Scientist: The target is a DUF4352 domain-containing protein from Listeria, possibly just one domain of it, and the starting design is a 66-residue minibinder.

Target: MASVSLLVGCSQASTEKQESKKETTKYEKPEVAKYEKQDANNFFLNVEKVESAKSKGDKTKVIVTMSMKNNSSETQDIGAIDFEMKAGDKTYDVDPNSIAFGQPVKAGETLKGDVTFVVPDSVKEAKVMYKPQKESLAEWTIKIQ

Starting binder: LLESLLKLFKPVSYRNEKFAKALIAFIEGLVDEGKTKEEIKKIVKKHHPYYDPKLLDDFVDEFFAN

This is the structural model for those sequences.
């Protein structure tokens, strides 16, 4: 695992603190942390910023600024089309206007770009997913204001 | 409709299906703005400079044929 996240907190807490509900599983190292840098598909992926703005109708435009470093020795493609957003049971594809951000990235280089979604105003929390295929390879939980 | 447009990609993949759907929506928006077929071809190629321009032209042609 890198399973360290769940056991260390428990043993430490039992010596200094009561360790009941705080059985620590959520204590030290949540398995998903907002804006945590992640490695996936030989890209080093970082969410630098999340912004939102009112859109037409009862919709919100969510702008996720991504930094994407190619850690491989070969040129690799990445772009906005490789991302999806999930809120509850619904999945949202990127705003078509953001797909112009999609290009080859040379070995060792970093691409920075905005991944944009349009979601109902009722969506206040969502998961941004790096999904160049059916399997999600990296995820970030974001709050939408 | 989508199936005929997807034939233009080789191979058909999860990523290519997502792109085709997004491109349809992009073109539909341009049509709503009053752009002509030829204007749309120019805009689409400018918007997607890393795609084969012949592929993009064929996509627009197929979109308007349906």
């Amino acid at each position: 695992m890198a399973s360290v996240s769940l056991l260390v907190g428990c043993s430490q807490a039992s010596t200094e603190k009561q360790e009941s509900k705080k059985e620590t599983t959520k204590y030290e190292k949540p398995e998903v942390a907002k804006y945590e840098k992640q490695d996936a598909n030989n890209f080093f992926l970082n969410v630098e910023k999340v912004e939102s703005a009112k859109s037409k109708g009862d919709k919100t435009k969510v702008i996720v600024t991504m930094s994407m470093k190619n850690n491989s020795s070969e040129t690799q493609d990445i772009g906005a089309i490789d991302f999806e957003m999930k809120a509850g049971d619904k999945t949202y594809d990127v705003d078509p206007n953001s797909i112009a951000f999609g290009q080859p990235v040379k070995a060792g280089e970093t691409l920075k770009g905005d991944v944009t979604f349009v979601v109902p105003d009722s969506v206040k929390e969502a998961k941004v997913m790096y999904k160049p295929q059916k399997e999600s390879l990296a995820e970030w939980t974001i709050k939408i204001q | 409709l989508l199936e005929s447009l997807l034939k233009l990609f080789k191979p058909v993949s999860y990523r290519n299906e997502k792109f085709a759907k997004a491109l349809i929506a992009f073109i539909e928006g341009l049509v709503d703005e009053g752009k002509t077929k030829e204007e749309i071809k120019k805009i689409v190629k400018k918007h997607h400079p890393y795609y084969d321009p012949k592929l993009l032209d064929d996509f627009v042609d197929e979109f308007f044929a349906n």

What is the site like?

Colleague: It is mostly loops and strands, with acidic Asp82 and Glu84, a largely nonpolar stretch from Pro96 to Pro104, and a loop from Lys131 to Lys134. The binder meets it mainly through helix 2, helped by helix 3 and the following loop. Every residue I number above 66 is the target's, and the rest are the binder's. All structures and outcomes here are computed predictions, not assay results.

Scientist: Each trial is compared with the reference, the best design so far. What do Y14L, R15Q and K18R together do to the strength of the complex?

Colleague: They are predicted to weaken it greatly. In the starting design, Tyr14 hydrogen-bonds to Glu84 and Lys131, while Arg15 and Lys18 form salt bridges with Asp82 and Glu84 respectively. The variant cannot be placed reliably, so disrupting this polar cluster is only a plausible explanation.

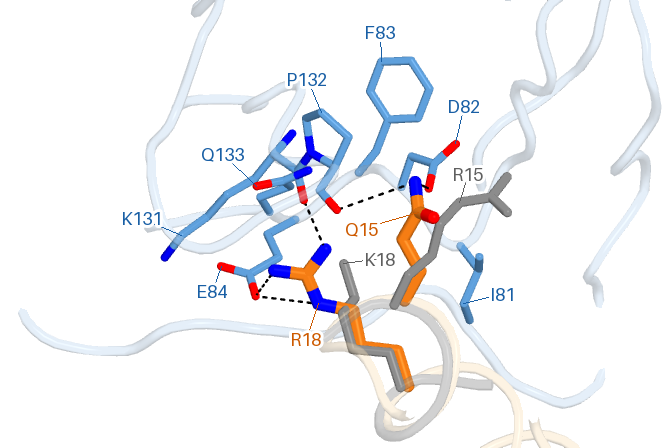
K18R and R15Q near Ile81, Asp82 and Glu84, with old side chains gray, new ones orange and target residues blue. In every panel, a dashed line is a polar contact in that particular model; a bond that most other predictions lack is treated as absent in the text.

Scientist: Is the variant with A22L and K42E a stronger binder?

Colleague: Yes, it is predicted to be stronger, and becomes the reference. Ala22 lies against Pro96 and Ile99, whereas the longer Leu22 reaches Val94, Pro96 and Phe101. Position 42 makes no lasting contact either way. Better filling of a nonpolar patch is the likely reason, though the replacements are not separated.

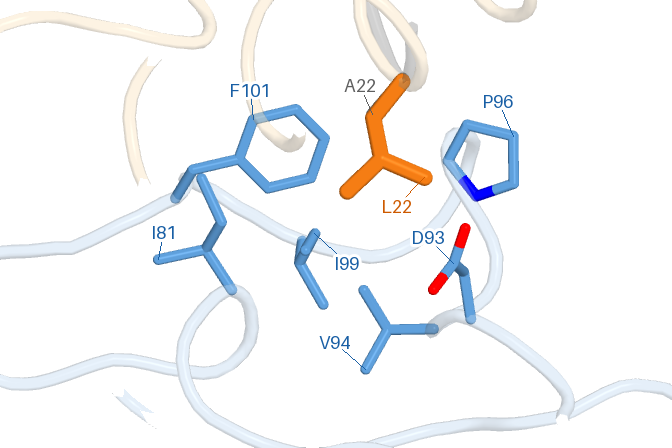
A22L beside Val94, Pro96, Ile99 and Phe101.

Scientist: What would you expect from Y14R, H47I and H48I?

Colleague: Expect much weaker binding. Arg14 gains a salt bridge with Glu84 but brings positive charge close to Lys131, which may offset it. Ile47 lacks the hydrogen bond from His47 to the Ile99 backbone, and Ile48 rests on Ile99 instead of Phe101.

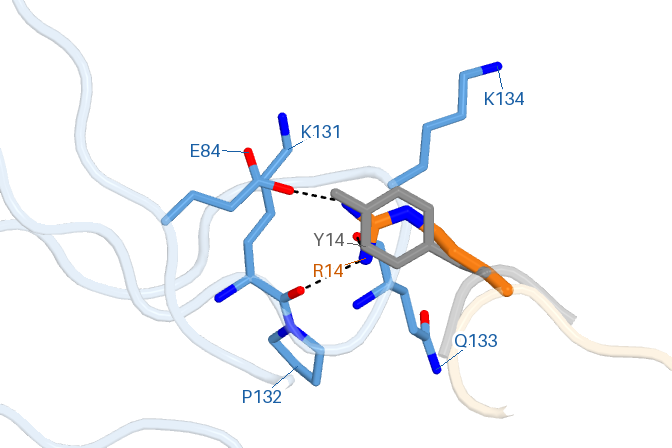
Y14R near Glu84, Lys131 and Gln133.

Scientist: Do F19I, L22F and H47S improve binding, or are they a liability?

Colleague: They are a predicted liability. Ile19 and Phe22 keep their predecessors' nonpolar partners, and Phe22 adds Ile81. Little Ser47, however, only grazes Ala100 and gives up the hold on Ile99, which may account for part of the loss.

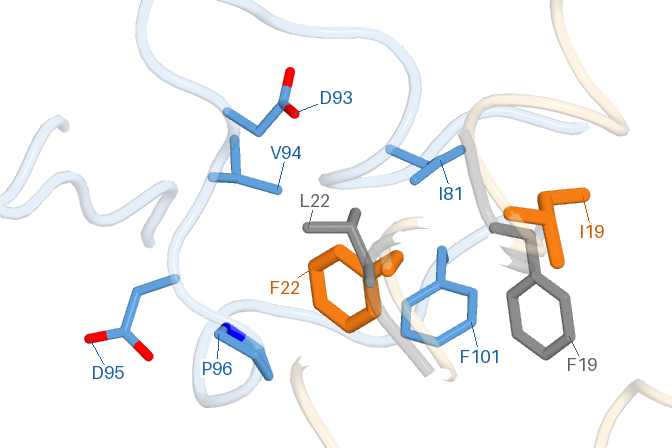
L22F and F19I among Ile81, Val94, Pro96 and Phe101.

Scientist: What do R15K and F19V do to the complex?

Colleague: They weaken it sharply in the prediction. Lys15 preserves the salt bridge with Asp82. Val19 still meets Ile81 but falls short of Phe101, and Tyr14 loses its bond to Lys131. The smaller side chain at 19 may leave the helix less well seated.

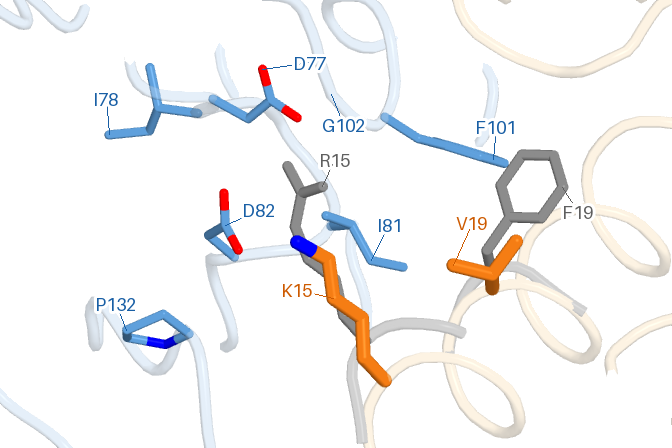
R15K and F19V near Ile81, Asp82 and Phe101.

Scientist: Does the variant carrying K21M, L22D and A25Q bind more strongly?

Colleague: No, it is predicted to be far weaker, with no dependable bound structure. Methionine cannot keep Lys21's salt bridge with Asp93, and glutamine adds polar bulk where Ala25 meets Pro96. Asp22 would put a charge in the nonpolar patch, probably at a high cost in shedding water.

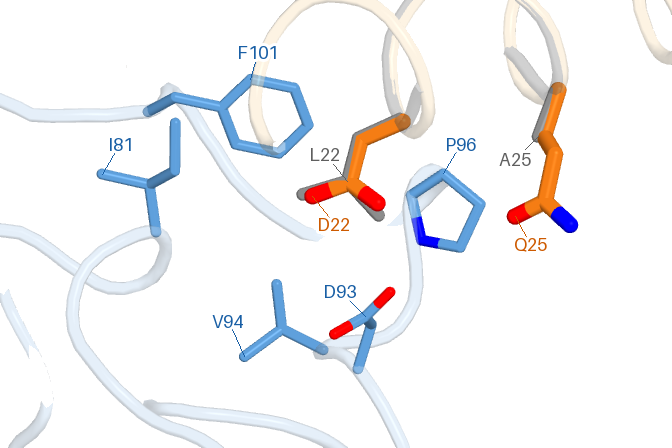
L22D and A25Q near Val94, Pro96 and Phe101, with the variant laid onto the earlier design's pose.

Scientist: What would you expect if P11K, F26K and E62V were applied?

Colleague: Expect stronger binding, probably, and this becomes the reference. Phe26 rests on Pro96 and Asn97, while Lys26 lies against Ile99, as Leu22 now does. Positions 11 and 62 have no steady contact with the target. Contacts with Phe101 are lost, so the interface does not clearly explain the gain.

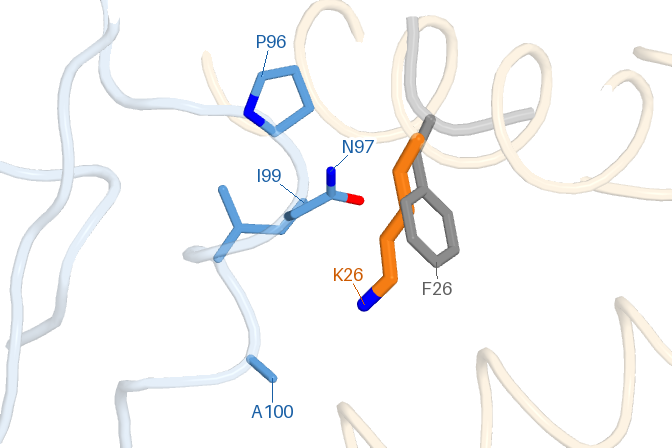
F26K beside Pro96, Asn97 and Ile99.

Scientist: Are G29N, H48L and Y50H an improvement or a liability?

Colleague: A liability, as modelled. Asn29 adds a hydrogen bond to Asn97, and His50 stays against Gln103 and Pro104. But Leu48 hardly reaches the target, where His48 sits on Ile99. Looser packing here may outweigh the new bond.

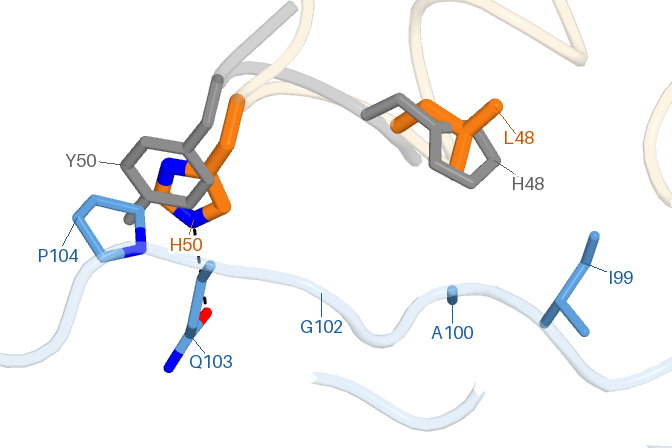
Y50H and H48L near Ile99, Ala100, Gln103 and Pro104.

Scientist: How do Y14E and Y50S affect the strength of the complex?

Colleague: The prediction is a large weakening. Glu14 touches only Lys134, giving up the tyrosine's hydrogen bonds to Glu84 and Lys131. Ser50 bonds to the Gly102 backbone but leaves Pro104. Short polar side chains seem poor substitutes for these broad rings.

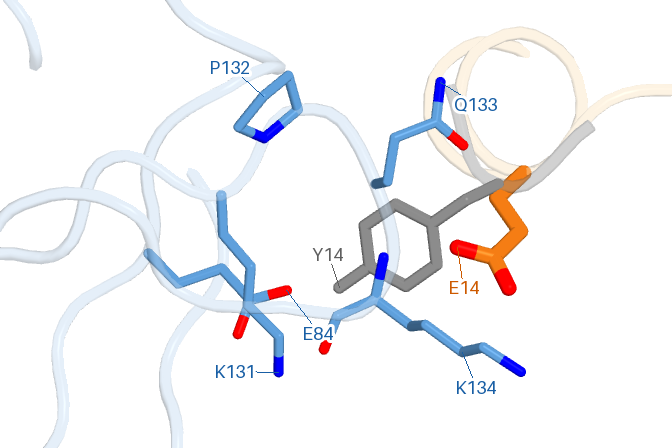
Y14E near Glu84, Lys131 and Lys134.

Scientist: Do Y14F, L23M and A25V make a stronger binder?

Colleague: No, a weaker one is predicted. Met23 reaches Phe101, and Val25 stays on Pro96. Phe14 still lies along Gln133 and Lys134, but without a hydroxyl it cannot hydrogen-bond to Glu84 or Lys131, a likely cost.

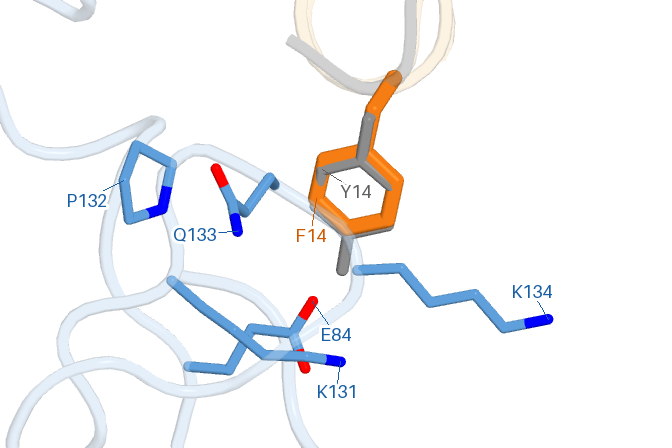
Y14F beside Glu84, Lys131, Gln133 and Lys134.

Scientist: What should we expect of F19Y, L23I and K26L?

Colleague: Expect much weaker binding. Tyr19 keeps Ile81, Ile23 loses a marginal touch on Ile99, and Leu26 lies on Pro96 and Asn97 instead of Ile99. Leu22 also leaves Ile99. The added hydroxyl at 19 may suit its nonpolar surroundings poorly, but these shifts do not fully explain so large a drop.

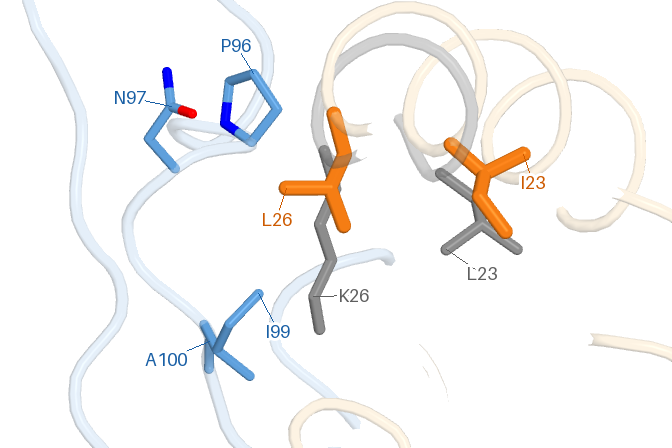
K26L and L23I near Pro96, Asn97 and Ile99.

Scientist: Do L22A, K26F and H47L help binding or hurt it?

Colleague: They are predicted to hurt. Ala22 still touches Ile99, Leu47 keeps Ala100, and Phe26 returns to Pro96 and Asn97. Positions 22 and 26 revert to their starting residues, so the loss is consistent with leucine and lysine being useful there, although H47L could contribute.

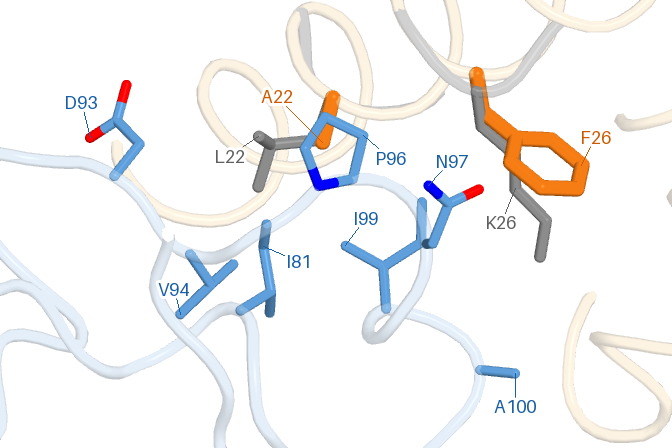
L22A and K26F near Pro96, Asn97 and Ile99.

Scientist: What do H47R, Y51N and F63Y do to the complex?

Colleague: They strengthen it in the prediction, giving a new reference. His47 rests on Ala100, whereas Arg47 lies along Ile99 and makes a backbone-to-backbone hydrogen bond with Ala100. Phe19 and Leu22 regain Phe101. Asn51 drops the tyrosine's faint contact with Ile81, and position 63 stays off the target. A better seat on this loop may explain the gain, but no replacement can be credited alone.

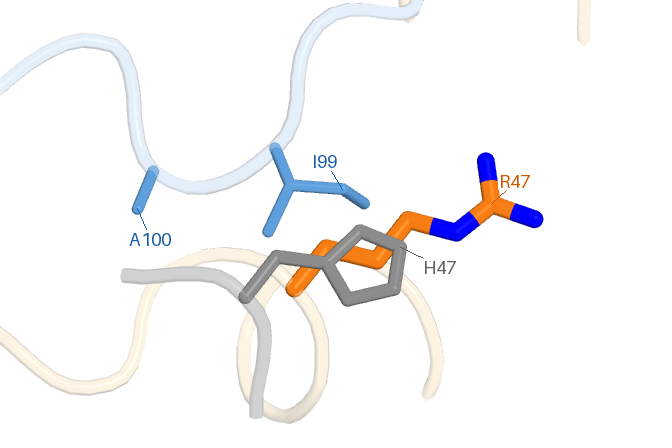
H47R beside Ile99 and Ala100.

Scientist: Is the variant with Y14F, L23M and Y50G stronger?

Colleague: No, it is predicted to bind far more weakly. Phe14 again lacks the hydroxyl's bonds, and Met23 makes no lasting contact. Gly50 merely brushes Gly102, where the tyrosine covers Ala100, Gln103 and Pro104, so lost packing probably adds to the damage.

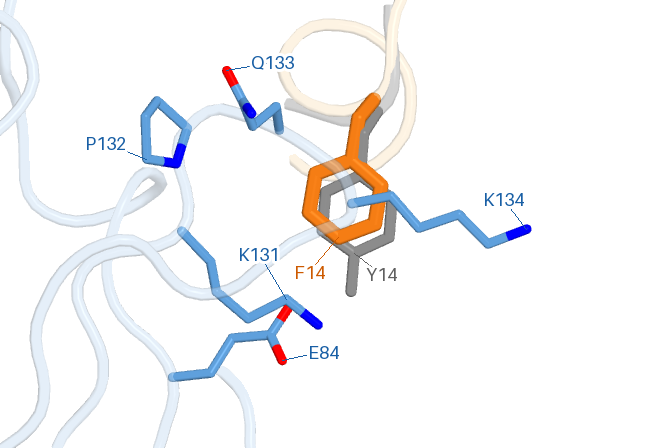
Y14F near Glu84 and Lys131, with the old binder laid onto the new pose.

Scientist: What would you expect from Y14F with K26N?

Colleague: Expect much weaker binding. Phe14 keeps its packing but not the bonds to Glu84 and Lys131. Asn26 hydrogen-bonds to Asn97 and the Pro96 backbone, yet gives up the lysine's reach to Phe101 and the Ser98 backbone. Y14F keeps appearing in weaker predictions, which suggests the hydroxyl matters, though it never comes alone.

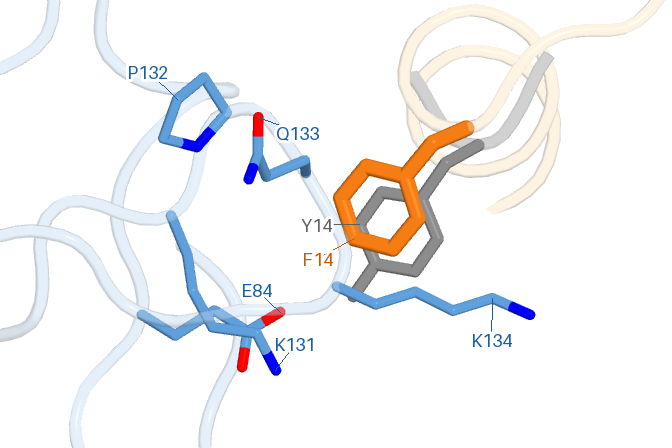
Y14F beside Glu84, Lys131 and Gln133, with the old binder laid onto the new pose.

Scientist: Do R15G, L22F and H48T improve binding, or are they a liability?

Colleague: They are a large predicted liability. Gly15 forfeits the salt bridges with Asp77 and Asp82, and glycine tends to destabilize helices. Phe22 trades Val94 and Phe101 for Ala100, while Thr48 loses Phe101 and scarcely meets Ala100. Both charge pairing and packing appear to suffer.

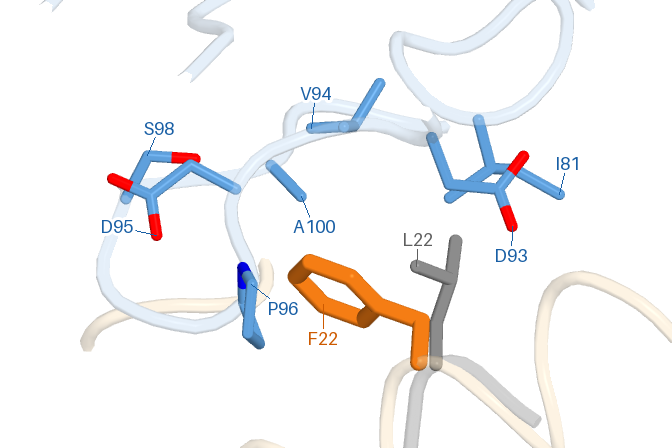
L22F near Ile81, Val94, Pro96 and Ala100.

Scientist: What do L22F, L23M and R47F do to binding strength?

Colleague: They are predicted to reduce it greatly. Phe22 again misses Val94 and Phe101, and Met23 stays off the target. Phe47 keeps Ile99, but the backbone bond to Ala100 disappears, as does Arg15's salt bridge with Asp77. The bulky rings may be shifting how the binder sits.

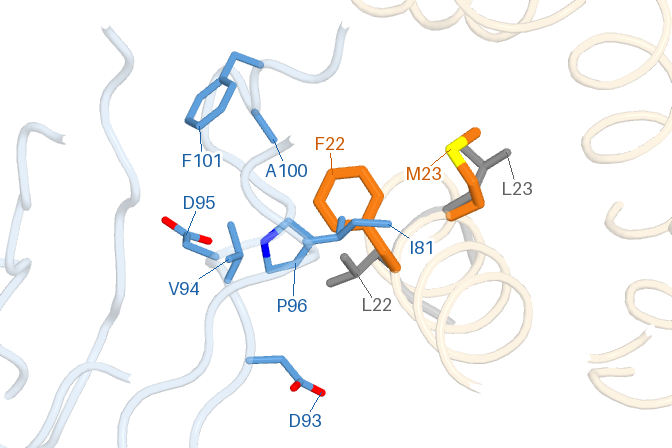
L22F and L23M near Ile81, Val94, Pro96 and Phe101.

Scientist: Which design is best overall?

Colleague: The one from trial 13, predicted to bind far better than the start, with a confidently modelled interface. It carries A22L and K42E, then P11K, F26K and E62V, then H47R, Y51N and F63Y.

Final binder: LLESLLKLFKKVSYRNEKFAKLLIAKIEGLVDEGKTKEEIKEIVKKRHPYNDPKLLDDFVDVYFAN

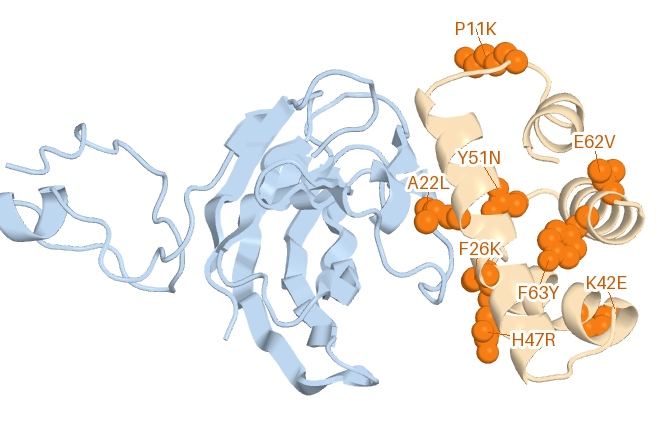
The whole final complex, with the target pale blue, the binder pale orange and side chains that differ from the start as orange spheres.

Scientist: So what does this target want from a binder?

Colleague: The predictions favor a polar anchor beside a closely fitted nonpolar patch. Tyr14 offers a ring and a hydroxyl for Glu84 and the Lys131 loop, while positively charged Arg15 and Lys18 pair with Asp77, Asp82 and Glu84. Phe19 and Leu22 cover Ile81 and Phe101, with Leu22 extending to Val94 and Pro96, beside small Ala25. Long side chains suit the neighboring loop, Lys26 reaching the Ser98 backbone and Arg47 lying along Ile99. The rings of His48 and Tyr50 cover the stretch from Ala100 to Pro104.

The predictions disfavor losing the hydroxyl at 14, stripping the charge from 15, shrinking 19 or 50, replacing His48 with leucine, isoleucine or threonine, and putting an acid or an aromatic ring at 22. Because the replacements all come in groups, each of these preferences is an inference.